The target is a tRNA-intron endonuclease from the TACK group.

Target sequence: MSNPARGVLLGDRVLVWDREDARRLFSDGFFGKPLGVPKPKGPDFDEPLVLDLVEARYLVEEGRLELVDGGGRRIGRADLRNRCRSSDEYFEEKYRVYRDLRNSGYVVSAGIKFGSDFAVYERGPGIDHAPFLVHVLKSGSPVTANYIILAGRLATAVRKKFVLAVVGKRRTRYLEFEWWRP

Starting nanobody sequence: QVQLVESGGGLVQAGGSLRLSCAVSGRTDDTYVMGWFRQAPGKEREFVAGIRLILGTTYVADSAKGRFTISRDNAKNSVYLQMDSLKPEDTALYYCAAAESARGPGLYLPEEYDYWGQGTQVTVSS

Folding the sequences together gives this model.
Amino acid sequence: MSNPARGVLLGDRVLVWDREDARRLFSDGFFGKPLGVPKPKGPDFDEPLVLDLVEARYLVEEGRLELVDGGGRRIGRADLRNRCRSSDEYFEEKYRVYRDLRNSGYVVSAGIKFGSDFAVYERGPGIDHAPFLVHVLKSGSPVTANYIILAGRLATAVRKKFVLAVVGKRRTRYLEFEWWRP
Amino acid sequence: QVQLVESGGGLVQAGGSLRLSCAVSGRTDDTYVMGWFRQAPGKEREFVAGIRLILGTTYVADSAKGRFTISRDNAKNSVYLQMDSLKPEDTALYYCAAAESARGPGLYLPEEYDYWGQGTQVTVSS
Repeated sequence: MSNPARGVLLGDRVLVWDREDARRLFSDGFFGKPLGVPKPKGPDFDEPLVLDLVEARYLVEEGRLELVDGGGRRIGRADLRNRCRSSDEYFEEKYRVYRDLRNSGYVVSAGIKFGSDFAVYERGPGIDHAPFLVHVLKSGSPVTANYIILAGRLATAVRKKFVLAVVGKRRTRYLEFEWWRP
Repeated sequence: QVQLVESGGGLVQAGGSLRLSCAVSGRTDDTYVMGWFRQAPGKEREFVAGIRLILGTTYVADSAKGRFTISRDNAKNSVYLQMDSLKPEDTALYYCAAAESARGPGLYLPEEYDYWGQGTQVTVSS
């Protein structure tokens, strides 16, 4: 049983200052990004690791991360869940998808630069290709034809697959979109 | 409990084809990975093919690449192994298996799978 990494929650981000903790989290699943290093060459960075809330919550629930606030006070699971919900109306749906993809064996990262909620890899960014761009919707939420067309074009432009994850009460449905006769 | 029932095995001549089916029943809410394994007499159980169910990513052992294909049919709750260009060394008892998680190389490891079928015999004659 290894000790969990220690992170400091600052706003909607978590900083992991300890070099060995940061490197271990990054090398064992590509969690987070080294501060100020958009494309690290490997796990031998010296910078603190920056985690978003979805990553932090997953790692806490797996027993791989413990959190304190800026004053050093421990942040428990219930408080973390409340902060997550306050940060994003649809956080729970996004977290459900994140957890399921991680538990299935994928590497999951933020998809904001691709206009999606997540970018999903088999092995990790910089290692494999044809990742999925996953957009998370709550069941019953409307989506327009223009949204589908735009998301599809953005995914095609970066040679990635467009997936909608529709989160219902009991299950999540994944819909992959492909251009017919490209 | 998750239950797995294989079918489709049998006797076939070298160069022939078979399609194995794995019917999945029971509580499947947290089953994320399925795989096919085989065990020849006197050998350990070995990975043949696997699929991560959420996004459908497939994996095939080097010995079967280009010959075997794993697929699924969510409407029928079934996973398939299409075996083409069969060789006598493919003769084995074939097992369907399911796991709640099989991160990284764990997908290839039989000990990472929680549920197993009884197996279906494939015999390839020369």

All structures and outcomes here are computed, so "better" and "worse" describe predictions, not measured affinities.

The first mutant makes two replacements in the binder, R52P and S101G (numbering runs sequentially along each chain). Arg52, in CDR2, hydrogen-bonds to the backbone of target Ser104 and rests against Gly105 and Tyr106. Ser101, in CDR3, hydrogen-bonds to the backbone of target Asn103. The pair is predicted to underperform the parent, meaning the best design so far, which stays in place until a mutant beats it. No reliable binding pose emerges. Both replacements remove a hydrogen-bonding side chain, and this mutant cannot separate their effects.

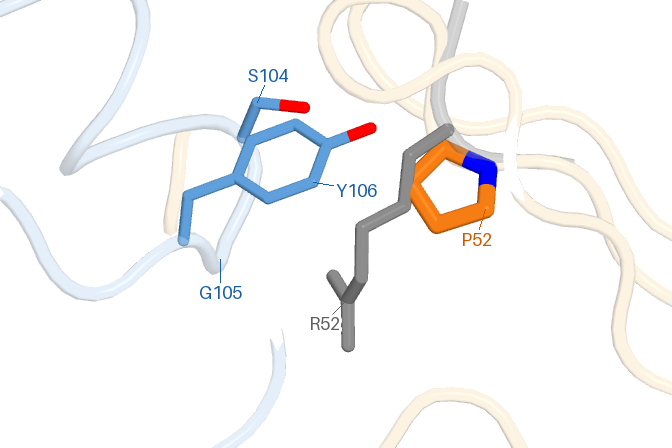
R52P overlaid on the parent's pose, with the old side chain gray, the new one orange, and target Ser104, Gly105 and Tyr106 blue. These views use one predicted model apiece and draw its polar contacts as dashes; a bond that most other predictions lack is treated as absent in the text.

Now take R52P alone, keeping Ser101 while removing the arginine that touches target residues 104 to 106. It appears to impair predicted binding, and again the pose is uncertain. Proline is thus enough to do harm, perhaps because it has little reach and constrains the CDR2 backbone.

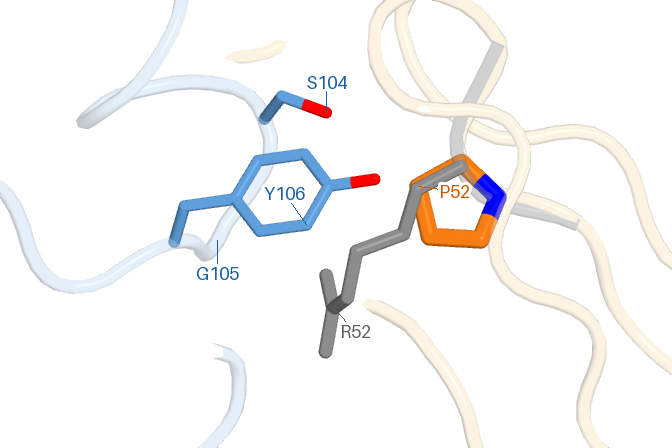
R52P alone, overlaid on the parent's pose beside target Ser104, Gly105 and Tyr106.

L55M changes the CDR2 leucine that sits in a hydrophobic patch formed by target Leu101, Tyr106, Phe132 and Tyr174. The model returns impaired binding. It cannot place this mutant with confidence, so any reason is an inference: methionine is also nonpolar, but its longer, more flexible chain may fit the patch less snugly.

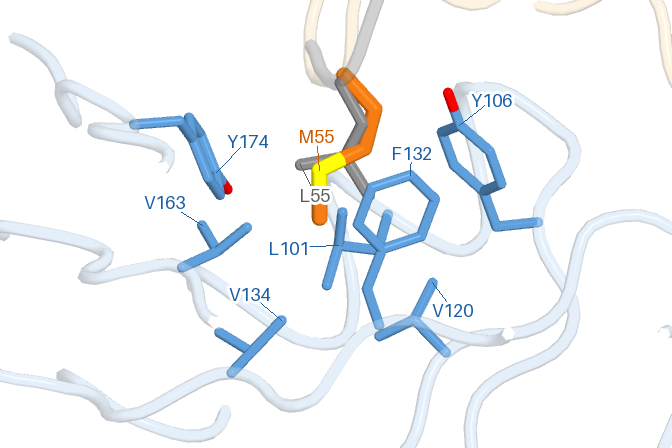
L55M among target Leu101, Tyr106, Val120, Phe132, Val163 and Tyr174.

L55E puts a carboxylate in place of the same leucine, with its aliphatic and aromatic partners. Against the parent, it is predicted to fall short. There is no dependable pose to inspect, but burying a charge among these residues would mean stripping away its water with little in return.

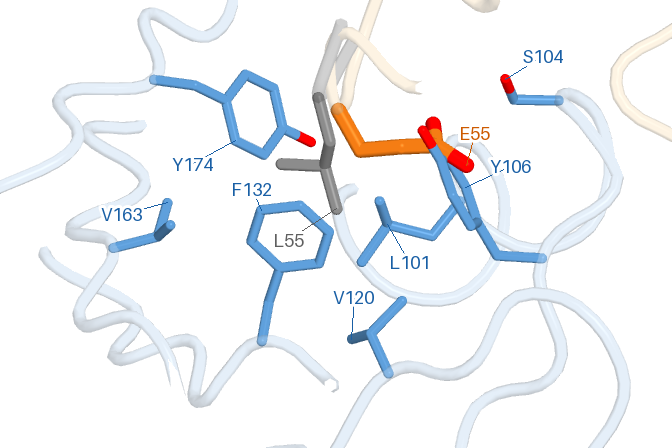
L55E overlaid on the parent's pose, near target Leu101, Tyr106, Phe132 and Tyr174.

L55I exchanges the leucine in that patch for its isomer. This appears to weaken predicted binding, and the pose is unresolved. Isoleucine has the same volume but branches one carbon nearer the backbone, which suggests that the site selects for shape as well as hydrophobicity. Leu55 stays.

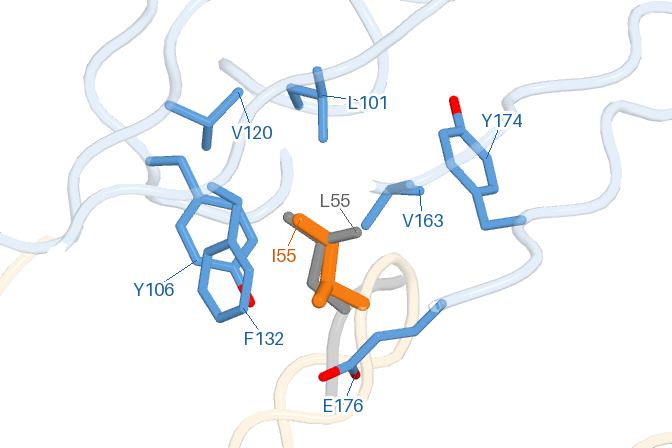
L55I among target Leu101, Tyr106, Val120, Phe132, Val163 and Tyr174.

R52K keeps the positive charge of the arginine that bonds to target Ser104 and lies along Gly105 and Tyr106. The model reports improved binding. Lys52 contacts target Ser104 and Tyr106 without the old hydrogen bond, while binder Ala102 gains a backbone-to-backbone hydrogen bond with target Asn103. The slimmer lysine may let CDR3 settle closer. This mutant becomes the parent.

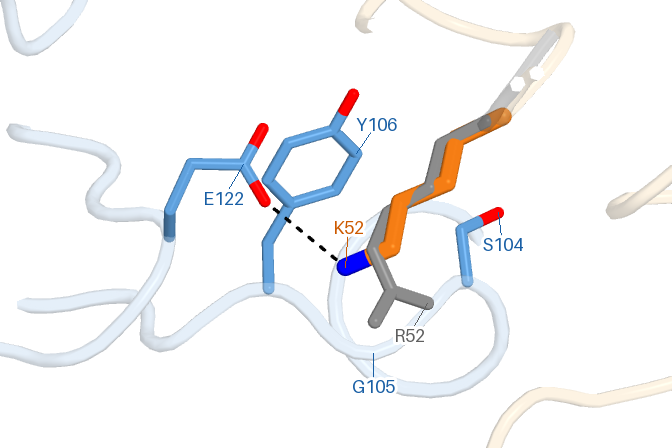
R52K beside target Ser104, Gly105, Tyr106 and Glu122.

K52F places an aromatic ring where the lysine meets target Ser104 and Tyr106. It is predicted to underperform the parent by a wide margin. No trustworthy pose is found. A rigid, uncharged ring may be unable to follow the surface as a flexible chain does.

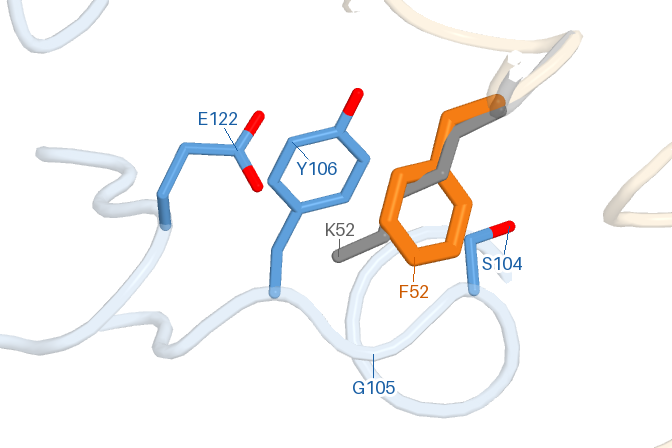
K52F overlaid on the parent's pose, with target Ser104, Gly105, Tyr106 and Glu122.

A102V enlarges the CDR3 alanine whose backbone pairs with that of target Asn103. It appears to improve predicted binding. Val102 keeps the hydrogen bond and adds contact with target Ser104. Elsewhere, binder Val33 reaches target Ser104, binder Ser101 leans on target Asn103, and binder Arg103 forms a salt bridge with target Asp28. In exchange, binder Ile54 and Leu55 lose touch with target Leu101 and Tyr174, respectively. Valine probably fills a small gap and steadies the loop, and it is carried forward.

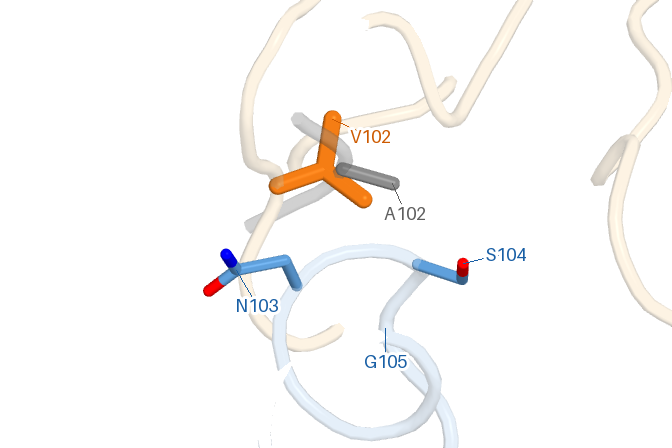
A102V next to target Asn103, Ser104 and Gly105.

Y59Q and R103H come together. Tyr59, in CDR2, only grazes target Glu122, whereas Arg103 bridges to target Asp28 and lies against the like-charged Arg64. Modelled binding is essentially unaltered. Gln59 has no lasting contact, and His103 just brushes target Glu62. Losing an attraction and a repulsion together may roughly cancel out. Neither replacement is kept.

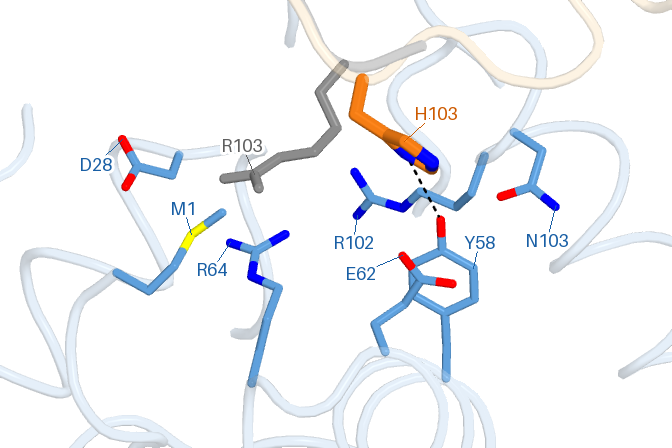
R103H with nearby target residues, including Asp28, Glu62 and Arg64.

S101W puts the largest side chain in place of the small serine resting on target Asn103. It is predicted to trail the parent. Trp101 still touches that asparagine but finds no new partner. Binder Arg103 moves its salt bridge from target Asp28 to Glu62 and loses its packing against Arg64. The indole's bulk may disturb the loop without adding useful contact.

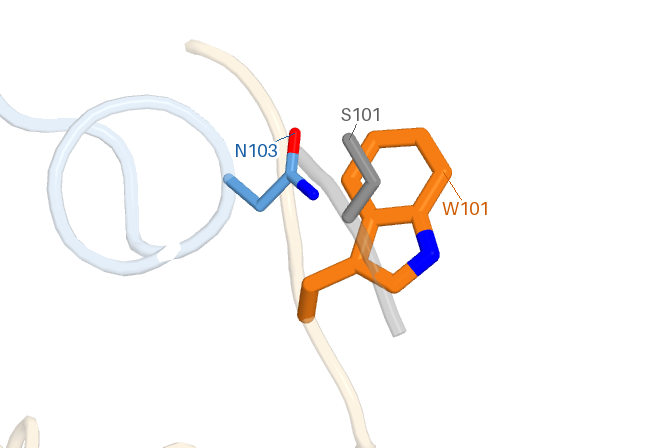
S101W beside target Asn103.

The next mutant combines S101K, at the same serine next to target Asn103, with E112Q, at a CDR3 glutamate that has no steady partner on the target. The pair appears to improve predicted binding. Lys101 keeps the Asn103 contact and forms a salt bridge with target Glu62, while Gln112 remains off the interface. The bridge is a plausible cause, but neither replacement is tested alone, and both make the binder's net charge more positive. Both enter the parent.

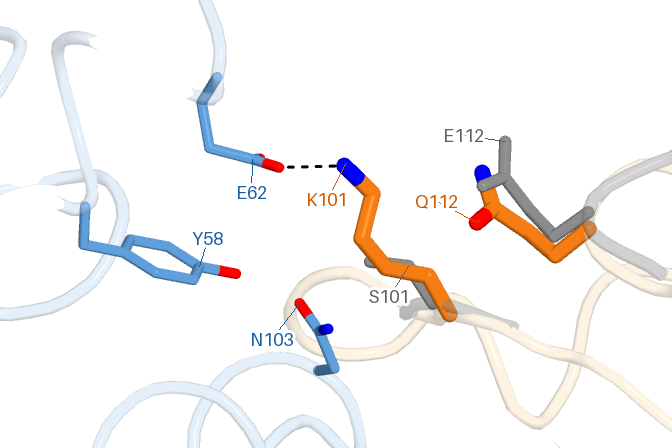
The S101K and E112Q mutant, with target Tyr58, Glu62 and Asn103.

K52Y replaces a lysine that now lies along target Ser104, Gly105 and Tyr106 and hydrogen-bonds to the Gly105 backbone. The model gives sharply impaired binding, with no credible pose. Tyrosine fares as phenylalanine does despite its hydroxyl, which points to ring bulk, lost charge or both.

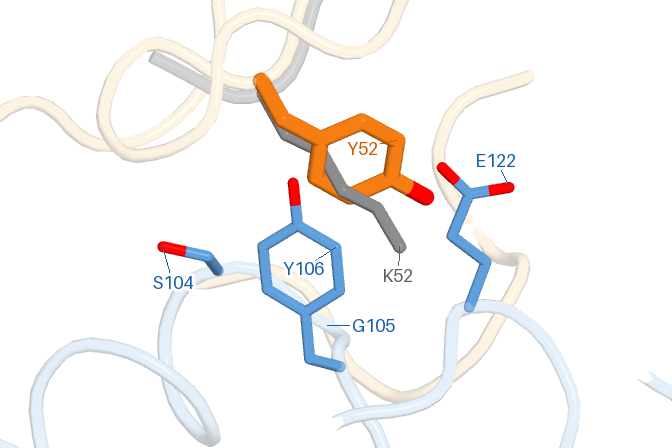
K52Y beside target Ser104, Gly105, Tyr106 and Glu122.

T57P alters a CDR2 threonine that hydrogen-bonds to target Tyr106 and also touches Glu122. It is predicted to roughly match the parent. Pro57 retains packing against Tyr106, and other hydrogen bonds may compensate for the lost one: the binder's Ile54 backbone bonds to target Tyr106, and its Tyr59 to target Glu122. Binder Lys52 also shifts its hydrogen bond from target Gly105 to Ser104, and binder Leu55 loses target Leu101. The parent keeps Thr57.

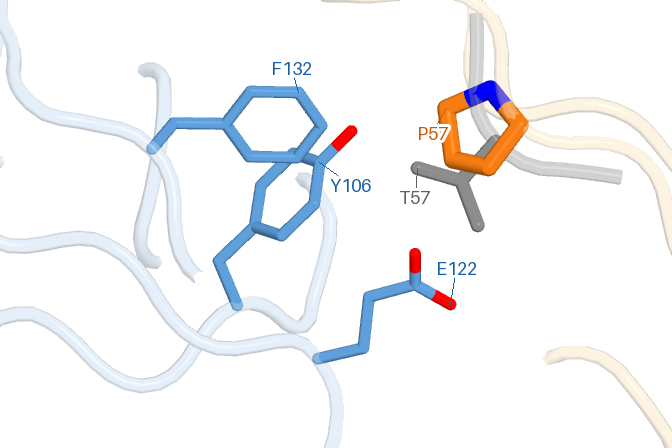
T57P with target Tyr106, Glu122 and Phe132.

Y32L takes us to CDR1, where the tyrosine hydrogen-bonds to target Asp100 and covers the helical residues Asp100, Asn103 and Ser104. It appears to strengthen predicted binding. Leu32 touches the same residues without the hydrogen bond, binder Ile54 regains target Leu101, and binder Thr57 reaches target Phe132. A more compact side chain may let the neighbouring loop seat better, outweighing the lost bond. Leu32 joins the parent.

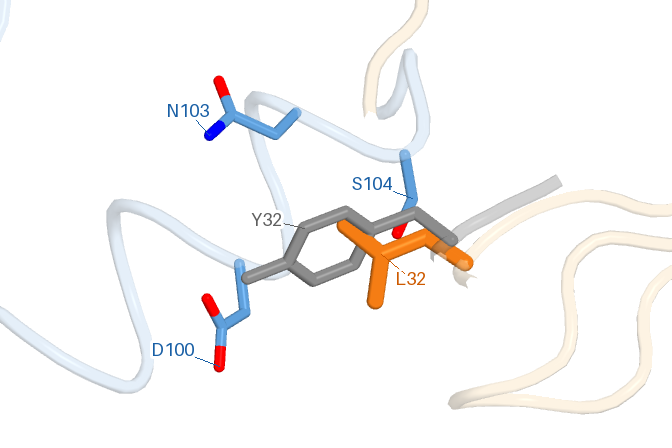
Y32L against target Asp100, Asn103 and Ser104.

L32M swaps that branched leucine on the target helix for an unbranched chain. The model's verdict is impaired binding. Met32 makes no persistent contact. Binder Thr31 engages target Asp100 and Ser104 instead, while binder Ile54 picks up target Tyr106 and binder Lys52 loses its packing on target Gly105. Leucine's shape seems to suit this surface better, and it stays.

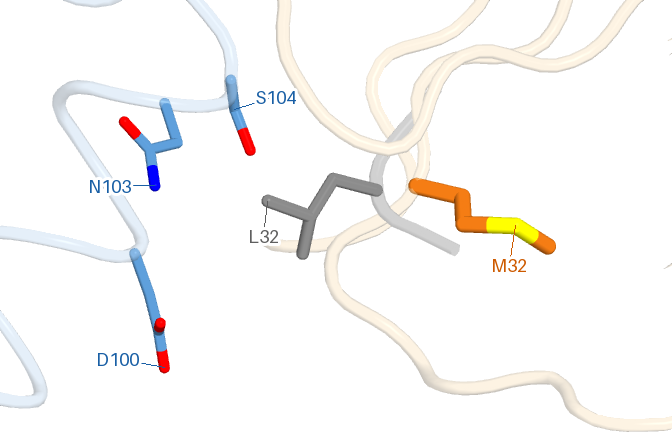
L32M with target Asp100, Asn103 and Ser104.

L55D introduces a short acidic side chain where leucine now contacts target Leu101, Tyr106, Val120, Phe132 and Val163. It is predicted to fall far below the parent, and it cannot be placed reliably. Aspartate would both underfill the patch and bring a charge into nonpolar surroundings.

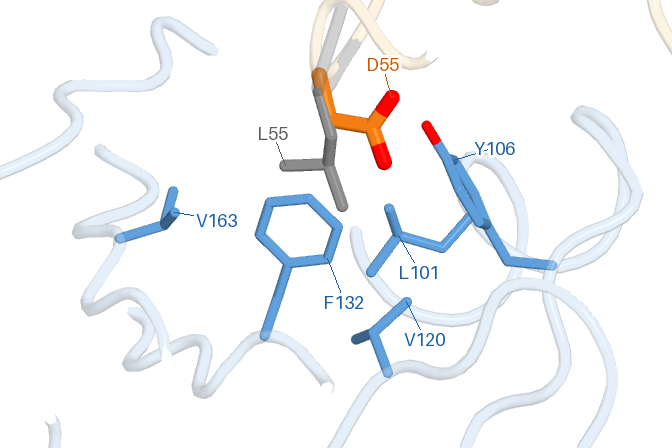
L55D overlaid on the parent's pose, among target Leu101, Tyr106, Val120, Phe132 and Val163.

T57R and R103D change the charge of two loops. Thr57 bonds to target Tyr106 and touches Glu122 and Phe132, while Arg103 pairs with target Asp28 beside Arg64. Together the replacements appear to impair predicted binding. Arg57 keeps the packing and forms a salt bridge with target Glu122, but comes close to the target's positive Lys161. Asp103 only skims target Gly105, and the backbone of binder Ile54 gains a bond to target Tyr106. The new repulsion or the lost Asp28 bridge could be responsible, and neither replacement is kept.

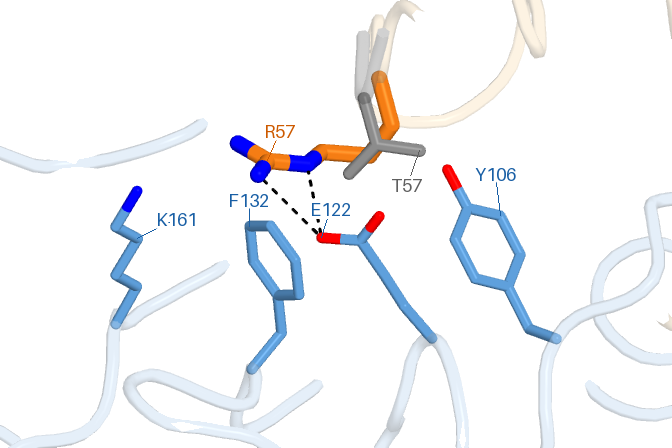
T57R with target Tyr106, Glu122, Phe132 and Lys161.

D30G and D114N remove acidic groups from CDR1 and CDR3, at residues with no sustained target contact. The model shows about the same binding. Gly30 and Asn114 likewise stay off the interface, suggesting that simply shedding negative charge does little. The parent is unchanged.

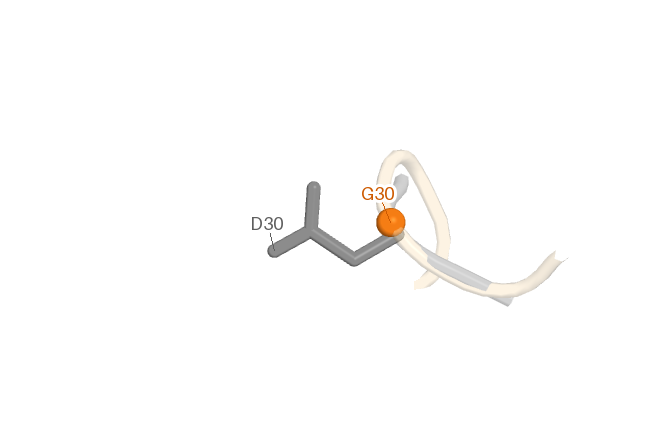
D30G, with no target residue near enough to be drawn.

The best design overall is therefore the one produced by Y32L, carrying Y32L, R52K, S101K, A102V and E112Q. It is predicted to bind far better than the starting nanobody, and its interface is modelled with confidence.

Final sequence: QVQLVESGGGLVQAGGSLRLSCAVSGRTDDTLVMGWFRQAPGKEREFVAGIKLILGTTYVADSAKGRFTISRDNAKNSVYLQMDSLKPEDTALYYCAAAEKVRGPGLYLPEQYDYWGQGTQVTVSS

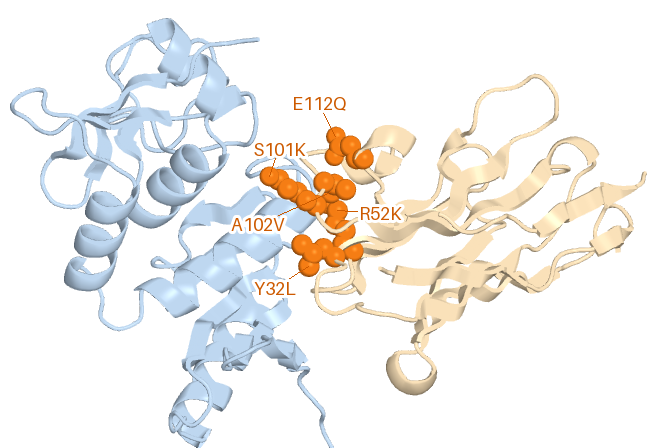
The whole final complex, with the target pale blue, the binder pale orange, and side chains that differ from the start as orange spheres.

The predictions favor a binder that covers the target's hydrophobic patch with CDR2 and surrounds the stretch from Asp100 to Tyr106 with all three loops. Binder position 55 wants leucine, flanked by Ile54, to meet target Leu101, Tyr106, Val120, Phe132 and Val163. Position 52 prefers a slim, flexible, positive side chain, with lysine ahead of arginine. Compact, branched, nonpolar residues, leucine at 32 and valine at 102, suit the helix around target Asn103 and Ser104.

Nearby, binder Lys101 and Arg103 pair with target Glu62 and Asp28, although the evidence for both comes mainly from double replacements, and histidine at 103 seems tolerated. Position 57 accepts threonine or proline against target Tyr106, while 30 and 114 seem to matter little.

The predictions argue against proline or aromatic rings at binder position 52, methionine at 32, tryptophan at 101, and the combination of Arg57 with Asp103. At 55 they disfavor acidic side chains, and even such close relatives of leucine as isoleucine and methionine.